# A nanobody against an Enterococcus RpiR-type protein, mutation by mutation

Our starting design is a nanobody that rests its three CDR loops, and part of its framework, against a largely helical surface of an HTH rpiR-type domain-containing protein from Enterococcus. The structures and effects we discuss are computed predictions, plausible but never measured.

Here is the target: MIFQQLEDITKFTFQEQAIAQFITEHPDRLIDLSAKDLANKSFTSPATVVRFCKKLGFKGYPDFQLKYVKEYTKKYERKNLLLSPDLSSIEVSSYVSAVYADTIQETKDLLNKDTLNRVINLLCHAPKIDFYASDINFPRVQSACLKLNNLNIHAQAFNSLNEFYISSSGAANAISFVISHSGKNQTMIDIAYKLRKSNRKTIAITSFLEKDLSLVCNESFYLYFSSNESFSAIQYGLSLEYILDTIYSCLVLKKSK

And here is the starting binder: EVQLVESGGGVVQPGGSLRLSCAASGFTFSKYRMYWYRQAAGIERELIASIWPDGFAVYVDSVKGRFTISRDNSENTMYLQMNSLRAEDTGLYYCAKGESEYGSWNLGVDSEYYWGQGTLVTVSS

Predicted starting complex, target first:
């Protein structure tokens, strides 16, 4: 997603950050600006603008501009459906539908094909799948466990650290998921660390922007949500559900052969 | 009182090396997970490496293979060895510690950190 790429400033030089900052501060202006115009307004050069676009994975500025405007227009339409204090209950229903559609598409765009294939291979050969999640995420992983149990896959959910269990033979060879939508839940990070010290394969489901949990884990899936929106809990909840149901559906197909 | 004092920053050419130190006092250093963050001009601080009390370390992809975090619990000091430095490594480097001792189960929410003052690293082209 282009907006998330613009937020990841760790990949940008000083001049590239100036371009990203101008776009972020003036999100509606890009439709009318040439590469030269953008360079002038960000105090860079047209060559720097083209390199910036190529660094983000686009063929050049026209390709970047087209895809940015498409993504911005979609995002602006969501805002126009949303956050009016005058919305009726049925209009709120339409807003939720739009949030759902956006969340599913953006979560799908964050799925890495190679990561999914590796994780499915691990799960197909695992005697047990463990999930660690707290708070609002815990009921969702419990539901995933029930779905997996209906496939005769041993799955269990934990909402706290159980150091004895992690070190026991009962956890041996389990594939473990650790969920923190913020990526900053220290209990979940501690669980992931102890799993790694016990040579357990660990998979994070977490924020793309916060790397603390994902750096501890062997593999990561990324949630889509905006921490500054009123409905962020709907977003990361649905995003988590989408990832879990994708994994479940892959295992259904593998088991049915 | 918790104090974290970074040192070892300076000006270096691309491809060069620097070793940063973080001297810690006012807490039981050996019980805390420690962090290195960096901040380029005009952007938010980014995590670059972290180290647990037992020496287990993690790194972001942009520094993996080039930077090495270490700690000496007897000297209450954490280090960052930075090799093959690039222009994009320029910034203010911060030492940080978590709010609670490692292994405390009181933290079900996001934690605040204690921060040092930072040490400036400049990689000039």
């Amino acid at each position: 997603m282009i907006f998330q790429q613009l937020e990841d400033i760790t990949k940008f030089t000083f001049q590239e950050q100036a371009i990203a900052q101008f776009i972020t501060e003036h999100p509606d202006r890009l439709i009318d600006l040439s590469a030269k115009d953008l360079a002038n307004k960000s105090f860079t050069s047209p060559a720097t603008v083209v390199r910036f676009c190529k660094k983000l994975g686009f063929k050049g500025y026209p390709d970047f501009q087209l895809k940015y405007v498409k993504e911005y227009t979609k995002k602006y339409e969501r805002k126009n459906l949303l956050l009016s204090p005058d919305l009726s209950s049925i209009e709120v229903s339409s807003y939720v539908s739009a949030v759902y559609a956006d969340t599913i598409q953006e979560t799908k765009d964050l799925l890495n094909k190679d990561t999914l294939n590796r994780v499915i291979n691990l799960l197909c050969h695992a005697p047990k799948i463990d999930f660690y999640a707290s708070d609002i995420n815990f009921p969702r992983v419990q539901s995933a466990c029930l779905k997996l149990n209906n496939l005769n896959i041993h799955a269990q959910a934990f909402n706290s650290l159980n150091e004895f269990y992690i070190s026991s033979s009962g956890a041996a060879n389990a594939i473990s998921f650790v969920i923190s939508h913020s990526g900053k839940n220290q209990t979940m990070i501690d669980i992931a660390y102890k799993l790694r010290k016990s040579n357990r394969k660990t998979i994070a489901i977490t924020s793309f922007l916060e790397k603390d949990l994902s750096l501890v884990c062997n593999e990561s899936f990324y949630l889509y949500f905006s921490s500054n929106e009123s409905f962020s809990a709907i977003q990361y909840g649905l995003s988590l559900e989408y990832i879990l149901d994708t994994i479940y559906s892959c295992l259904v197909l593998k088991k049915s052969k | 009182e918790v104090q974290l004092v970074e040192s070892g920053g300076g000006v270096v050419q691309p491809g060069g090396s620097l070793r940063l130190s973080c001297a810690a006092s006012g807490f039981t250093f050996s019980k805390y997970r420690m962090y290195w963050y960096r901040q380029a001009a005009g952007i938010e601080r980014e995590l670059i490496a972290s180290i647990w009390p037992d020496g287990f370390a993690v790194y972001v992809d942009s520094v993996k293979g080039r930077f090495t975090i270490s700690r000496d619990n007897s000297e209450n000091t954490m280090y960052l060895q930075m090799n093959s430095l690039r222009a994009e490594d320029t910034g203010l480097y911060y030492c940080a510690k978590g709010e609670s001792e490692y292994g405390s189960w009181n933290l079900g929410v996001d934690s605040e950190y204690y921060w040092g003052q930072g040490t400036l690293v400049t990689v000039s082209s």

Numbering runs sequentially along each chain, not by an antibody scheme, so any residue above 125 is the target's. The binder's Trp52, Phe56 and Tyr102 gather around target Tyr193. Binder Arg33 and Asp54 form salt bridges with Asp212 and Lys197, respectively, while CDR3 reaches across to Ser182 and Lys184. Each mutant is built on, and compared with, the best design so far, which we call the template.

## Trp52Ser/Tyr102Thr/Gly108Ser

The predicted effect of Trp52Ser/Tyr102Thr/Gly108Ser on binding is strongly unfavorable. In the template, Trp52 of CDR2 lies against target Tyr193 and Val216. In CDR3, Tyr102 meets Tyr193 and hydrogen-bonds to Asp190, while Gly108 grazes Asn185 and Thr187. The mutant cannot be placed reliably. Removing two aromatic rings may hollow out the interface, but we cannot single out one mutation.

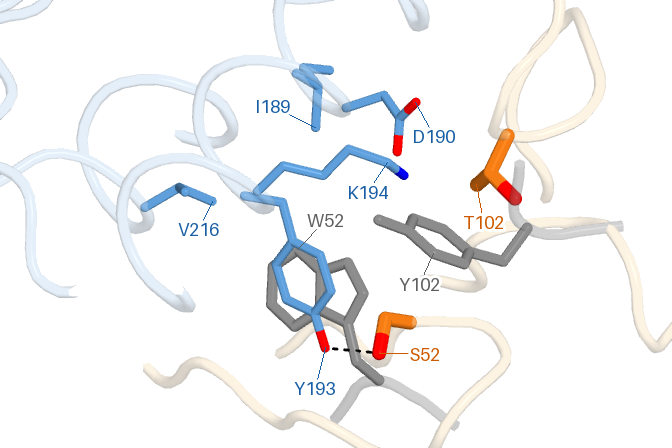
Tyr102Thr and Trp52Ser, with old side chains in gray, new ones in orange, and target Ile189, Asp190, Tyr193, Lys194 and Val216 in blue. In every panel, a dashed line is a polar contact in that particular model; some don't hold up in repeat predictions, and the text doesn't count them.

## Phe56Met/Asp110Glu/Tyr113Pro

The model suggests that Phe56Met/Asp110Glu/Tyr113Pro lowers affinity. Methionine replaces a CDR2 ring that touches target Tyr193. In CDR3, glutamate lengthens a side chain that hydrogen-bonds to Ser182, and proline constrains the backbone near Gln186 and Asp212. Any of these could hurt, and no dependable pose tells us which.

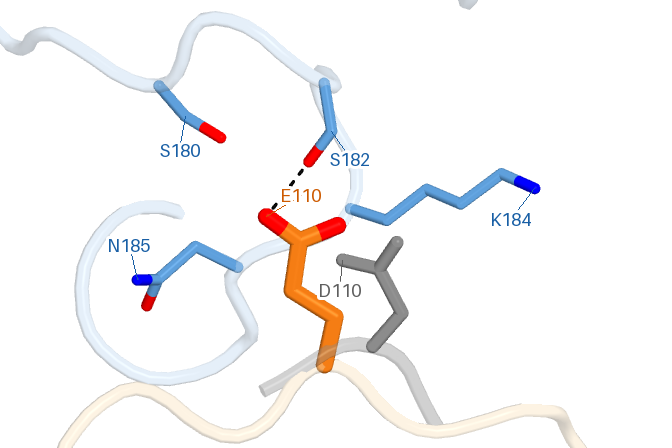
Asp110Glu beside target Ser180, Ser182, Lys184 and Asn185.

## Leu107His

With Leu107His, the binder's predicted hold is essentially unchanged. This CDR3 leucine leans on target Gln186, whereas histidine only brushes Thr187. Nearby, binder Tyr102 trades its hydrogen bond to Asp190 for contact with Lys194. The leucine's packing seems to matter little, and we keep the template.

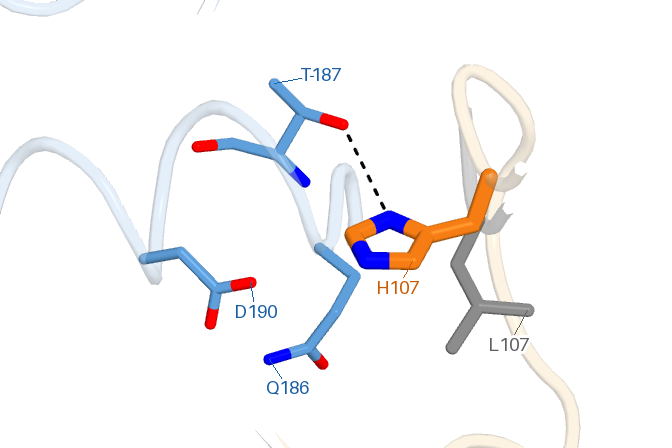
Leu107His with target Gln186, Thr187 and Asp190.

## Trp52Leu

Trp52Leu has a strongly unfavorable computed effect. No convincing pose emerges once the tryptophan spanning target Tyr193 and Val216 is gone. Leucine is also hydrophobic, so this particular template probably depends on the broad, flat indole ring.

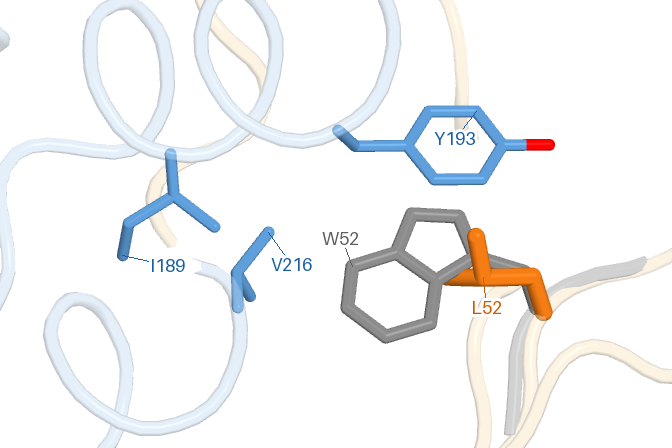
Trp52Leu laid onto the template's pose, with target Ile189, Tyr193 and Val216.

## Ser100Tyr/Tyr102Val/Asn106Ser

According to the model, Ser100Tyr/Tyr102Val/Asn106Ser leaves affinity higher than before. Two CDR3 positions that lacked steady contacts now engage: Tyr100 and Ser106 both meet target Gln186, and the Ser106 backbone hydrogen-bonds to Thr187. Val102 gives up the tyrosine's bond to Asp190 and most of its packing. The gains apparently outweigh that loss, and all three mutations enter the template.

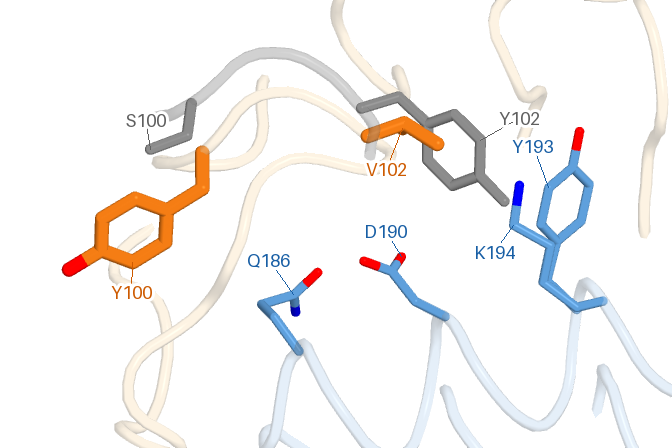
Tyr102Val and Ser100Tyr with target Gln186, Asp190, Tyr193 and Lys194.

## Val58Ala

In the Val58Ala mutant, the modelled grip stays about the same. The smaller CDR2 side chain still reaches target Leu215, while the pose shifts and binder Trp105 picks up Gln186 and Asp190. Those contacts may offset the lost bulk. Valine stays.

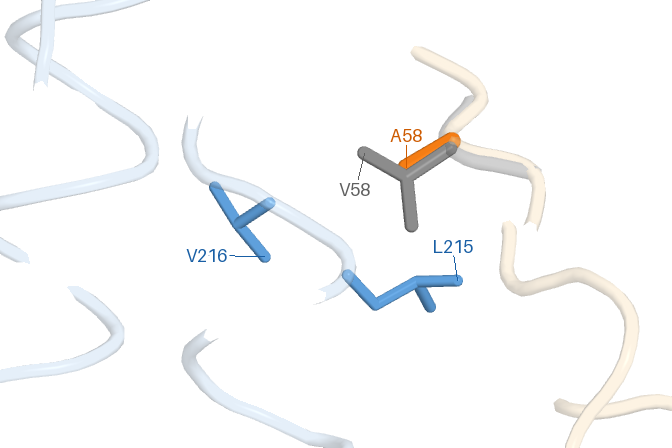
Val58Ala with target Leu215 and Val216, the old binder laid onto the new pose.

## Tyr113Arg

Tyr113Arg is predicted to be roughly neutral. At this CDR3 position, a hydrogen bond to target Asp212 becomes a salt bridge. But the binder shifts, Ser106 loses its backbone bond to Thr187, and Asp110 lets go of Ser182 and Lys184. The new charge pair seems to be paid for elsewhere, so we keep tyrosine.

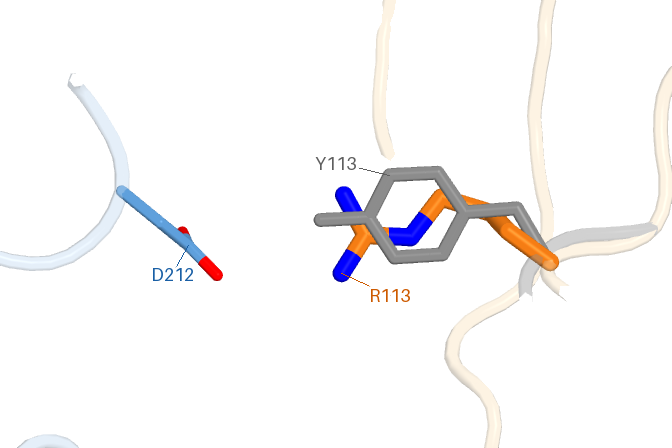
Tyr113Arg with target Asp212, the old binder laid onto the new pose.

## Leu107Gly

The model suggests that Leu107Gly raises affinity. Neither residue touches the target steadily in this background, so contacts do not explain the gain. Perhaps glycine lets CDR3 adopt a backbone shape that leucine and histidine both resist. Gly107 joins the template.

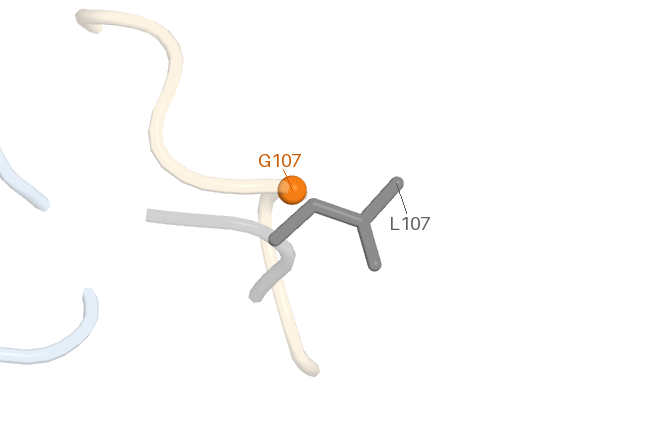
Leu107Gly, with no target residue close enough to draw.

## Glu101Asn

With Glu101Asn, the expected hold is weaker. The CDR3 glutamate has no steady target partner, and asparagine merely skims Asp190. Its neighbor Tyr100, however, comes off target Gln186, so Glu101 may help position the loop. We retain it.

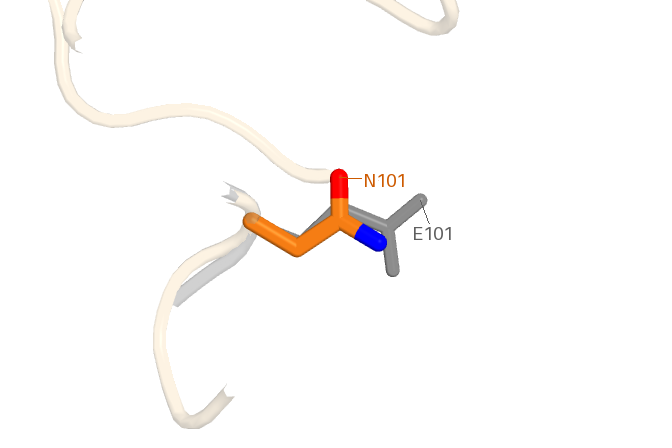
Glu101Asn, the old binder laid onto the new pose, with no target residue close enough to draw.

## Gly103His

The computed effect of Gly103His is unfavorable. This CDR3 glycine bonds to target Asp190 through its backbone. Histidine hydrogen-bonds to Asp190 and Lys194 and presses against Tyr193, and binder Phe56 gains Arg196. Yet binder Leu47 leaves Asp212, Tyr100 leaves Gln186, and Ser111 loses its backbone pairing with Lys184. A richer local fit appears to cost more across the wider interface, and glycine stays.

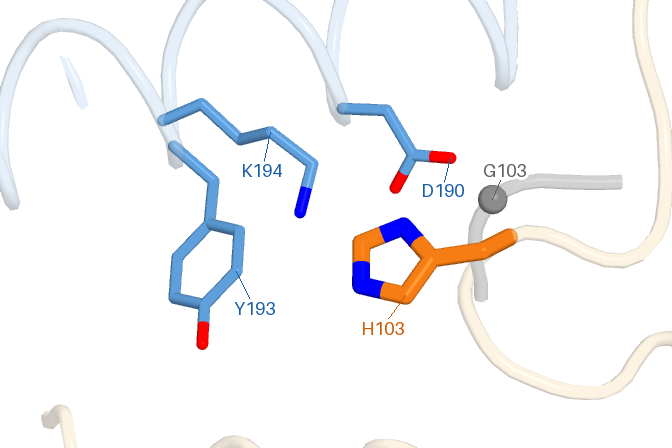
Gly103His with target Asp190, Tyr193 and Lys194.

## Phe56Leu

Phe56Leu leaves modelled affinity lower than before. Leucine still touches target Tyr193, but binder Val58 loses Val216. An aromatic ring may suit the target's tyrosine better and help seat this stretch of CDR2. We keep phenylalanine.

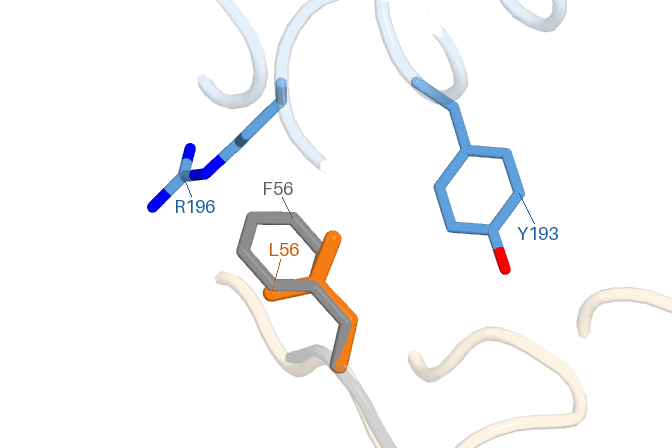
Phe56Leu with target Tyr193 and Arg196, the old binder laid onto the new pose.

## Trp52Val/Phe56Leu/Ser104Phe

In the Trp52Val/Phe56Leu/Ser104Phe mutant, the predicted hold is far weaker. Both CDR2 rings against target Tyr193 disappear, while a bulky ring replaces a CDR3 serine that grazes Thr187 and Asp190. No reliable pose results. Phe56Leu is costly alone, but we cannot apportion the rest, and the template stands.

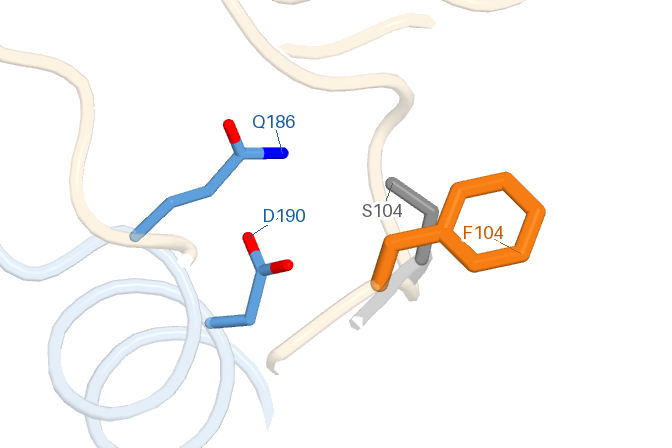
Ser104Phe with target Gln186 and Asp190, the mutant laid onto the template's pose.

## Phe56Gln

Phe56Gln comes out as unfavorable for predicted binding. Like leucine, glutamine keeps contact with target Tyr193 while binder Val58 loses Val216. A polar and a nonpolar replacement now fare alike, which points to the ring's shape as the useful feature. Phe56 remains.

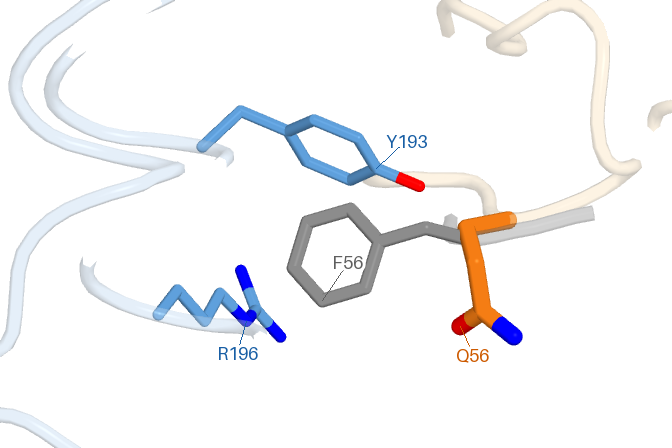
Phe56Gln with target Tyr193 and Arg196.

## Tyr59Leu/Gly98Thr/Ser104Tyr

The model gives Tyr59Leu/Gly98Thr/Ser104Tyr higher affinity than the template. In CDR3, Thr98 reaches target Gln186 where glycine had no steady contact, and Tyr104 bonds to Thr187 through its backbone. Position 59 in CDR2 only brushes Leu215 either way. Elsewhere, binder Tyr35 gains Asp212 and Trp52 gains Ile189, suggesting a snugger overall fit. The credit belongs to the set, which becomes our template.

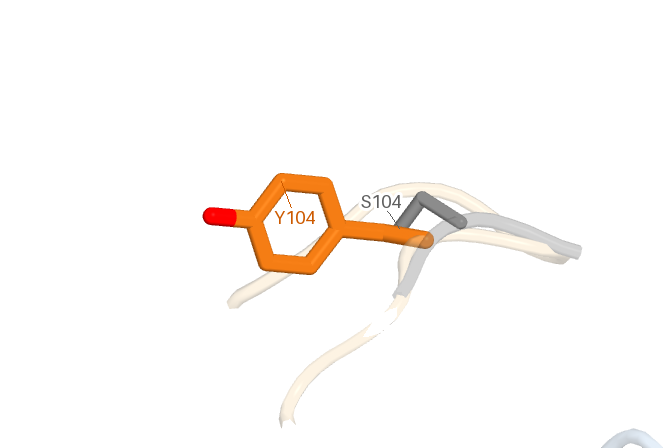
Ser104Tyr, the old binder laid onto the new pose, with no target residue close enough to draw.

## Trp52Leu on the current template

With Trp52Leu in this background, the predicted hold is about unchanged. Leucine keeps target Tyr193 but loses Ile189 and Val216. Binder Arg33 switches its salt bridge from Asp212 to Asp190. Around Tyr193, new contacts from Arg33 and Ser50 replace the Asp54 hydrogen bond and the Phe56 packing. Recall how costly this mutation is in the starting design: the remodelled CDR3 may now give enough support to allow a rearrangement. We keep tryptophan.

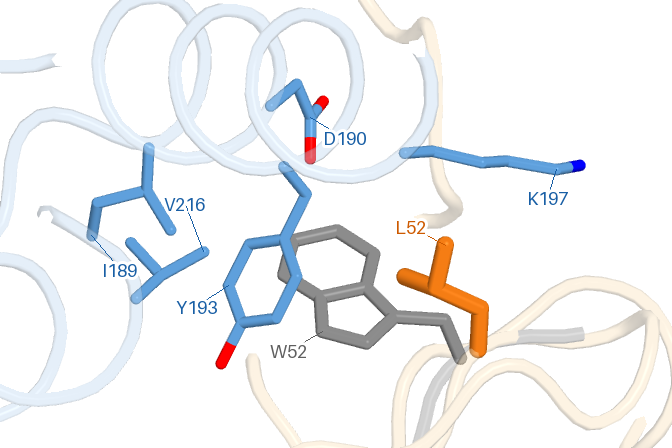
Trp52Leu with target Ile189, Asp190, Tyr193, Lys197 and Val216.

## Leu59Tyr/Tyr100Leu/Asp110Asn

The expected effect of Leu59Tyr/Tyr100Leu/Asp110Asn is unfavorable. Position 59 still just skims target Leu215, and Asn110 preserves the contacts with Ser182 and Lys184. Leu100, though, loses the backbone bond and most of the packing with Gln186, and binder Ser111 unpairs from Lys184. These losses could explain the drop, although no mutation is isolated. None is kept.

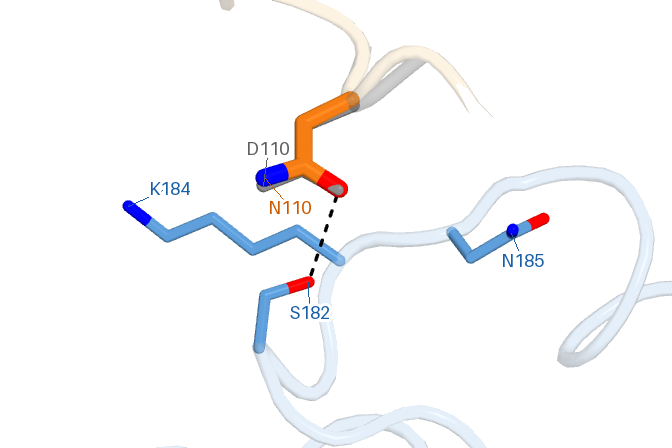
Asp110Asn with target Ser182, Lys184 and Asn185.

## The resulting design and what this target wants

The best design carries Tyr59Leu/Gly98Thr/Ser100Tyr/Tyr102Val/Ser104Tyr/Asn106Ser/Leu107Gly. It is predicted to bind far better than the start, with moderate confidence in its interface.

Its sequence is: EVQLVESGGGVVQPGGSLRLSCAASGFTFSKYRMYWYRQAAGIERELIASIWPDGFAVLVDSVKGRFTISRDNSENTMYLQMNSLRAEDTGLYYCAKTEYEVGYWSGGVDSEYYWGQGTLVTVSS

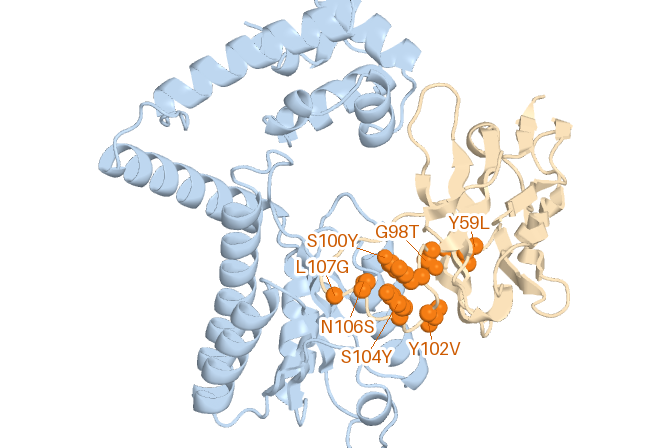
The whole final complex, with the target pale blue, the binder pale orange, and side chains that differ from the start as orange spheres.

The predictions favor a hydrophobic CDR2 face over target Ile189, Tyr193, Leu215 and Val216. That means an aromatic ring at binder position 56, small nonpolar residues at 58 and 60, and tryptophan as the safer choice at 52, where leucine's success depends on the background. Around this patch, binder Asp54 pairs with Lys197, while Arg33, Tyr35 and Tyr113 offer polar partners to Asp212.

They also favor a CDR3 whose backbone hydrogen-bonds along target Lys184 to Asp190. Binder Thr98 and Tyr100 rest on Gln186, Asp110 bonds to Ser182, and glycine is preferred at 103 and 107. The predictions argue against removing the ring at 56, adding bulk at 103, or assuming that a residue without contacts, such as Glu101, is free to change. Above all, they favor new contacts that leave the rest of the interface seated.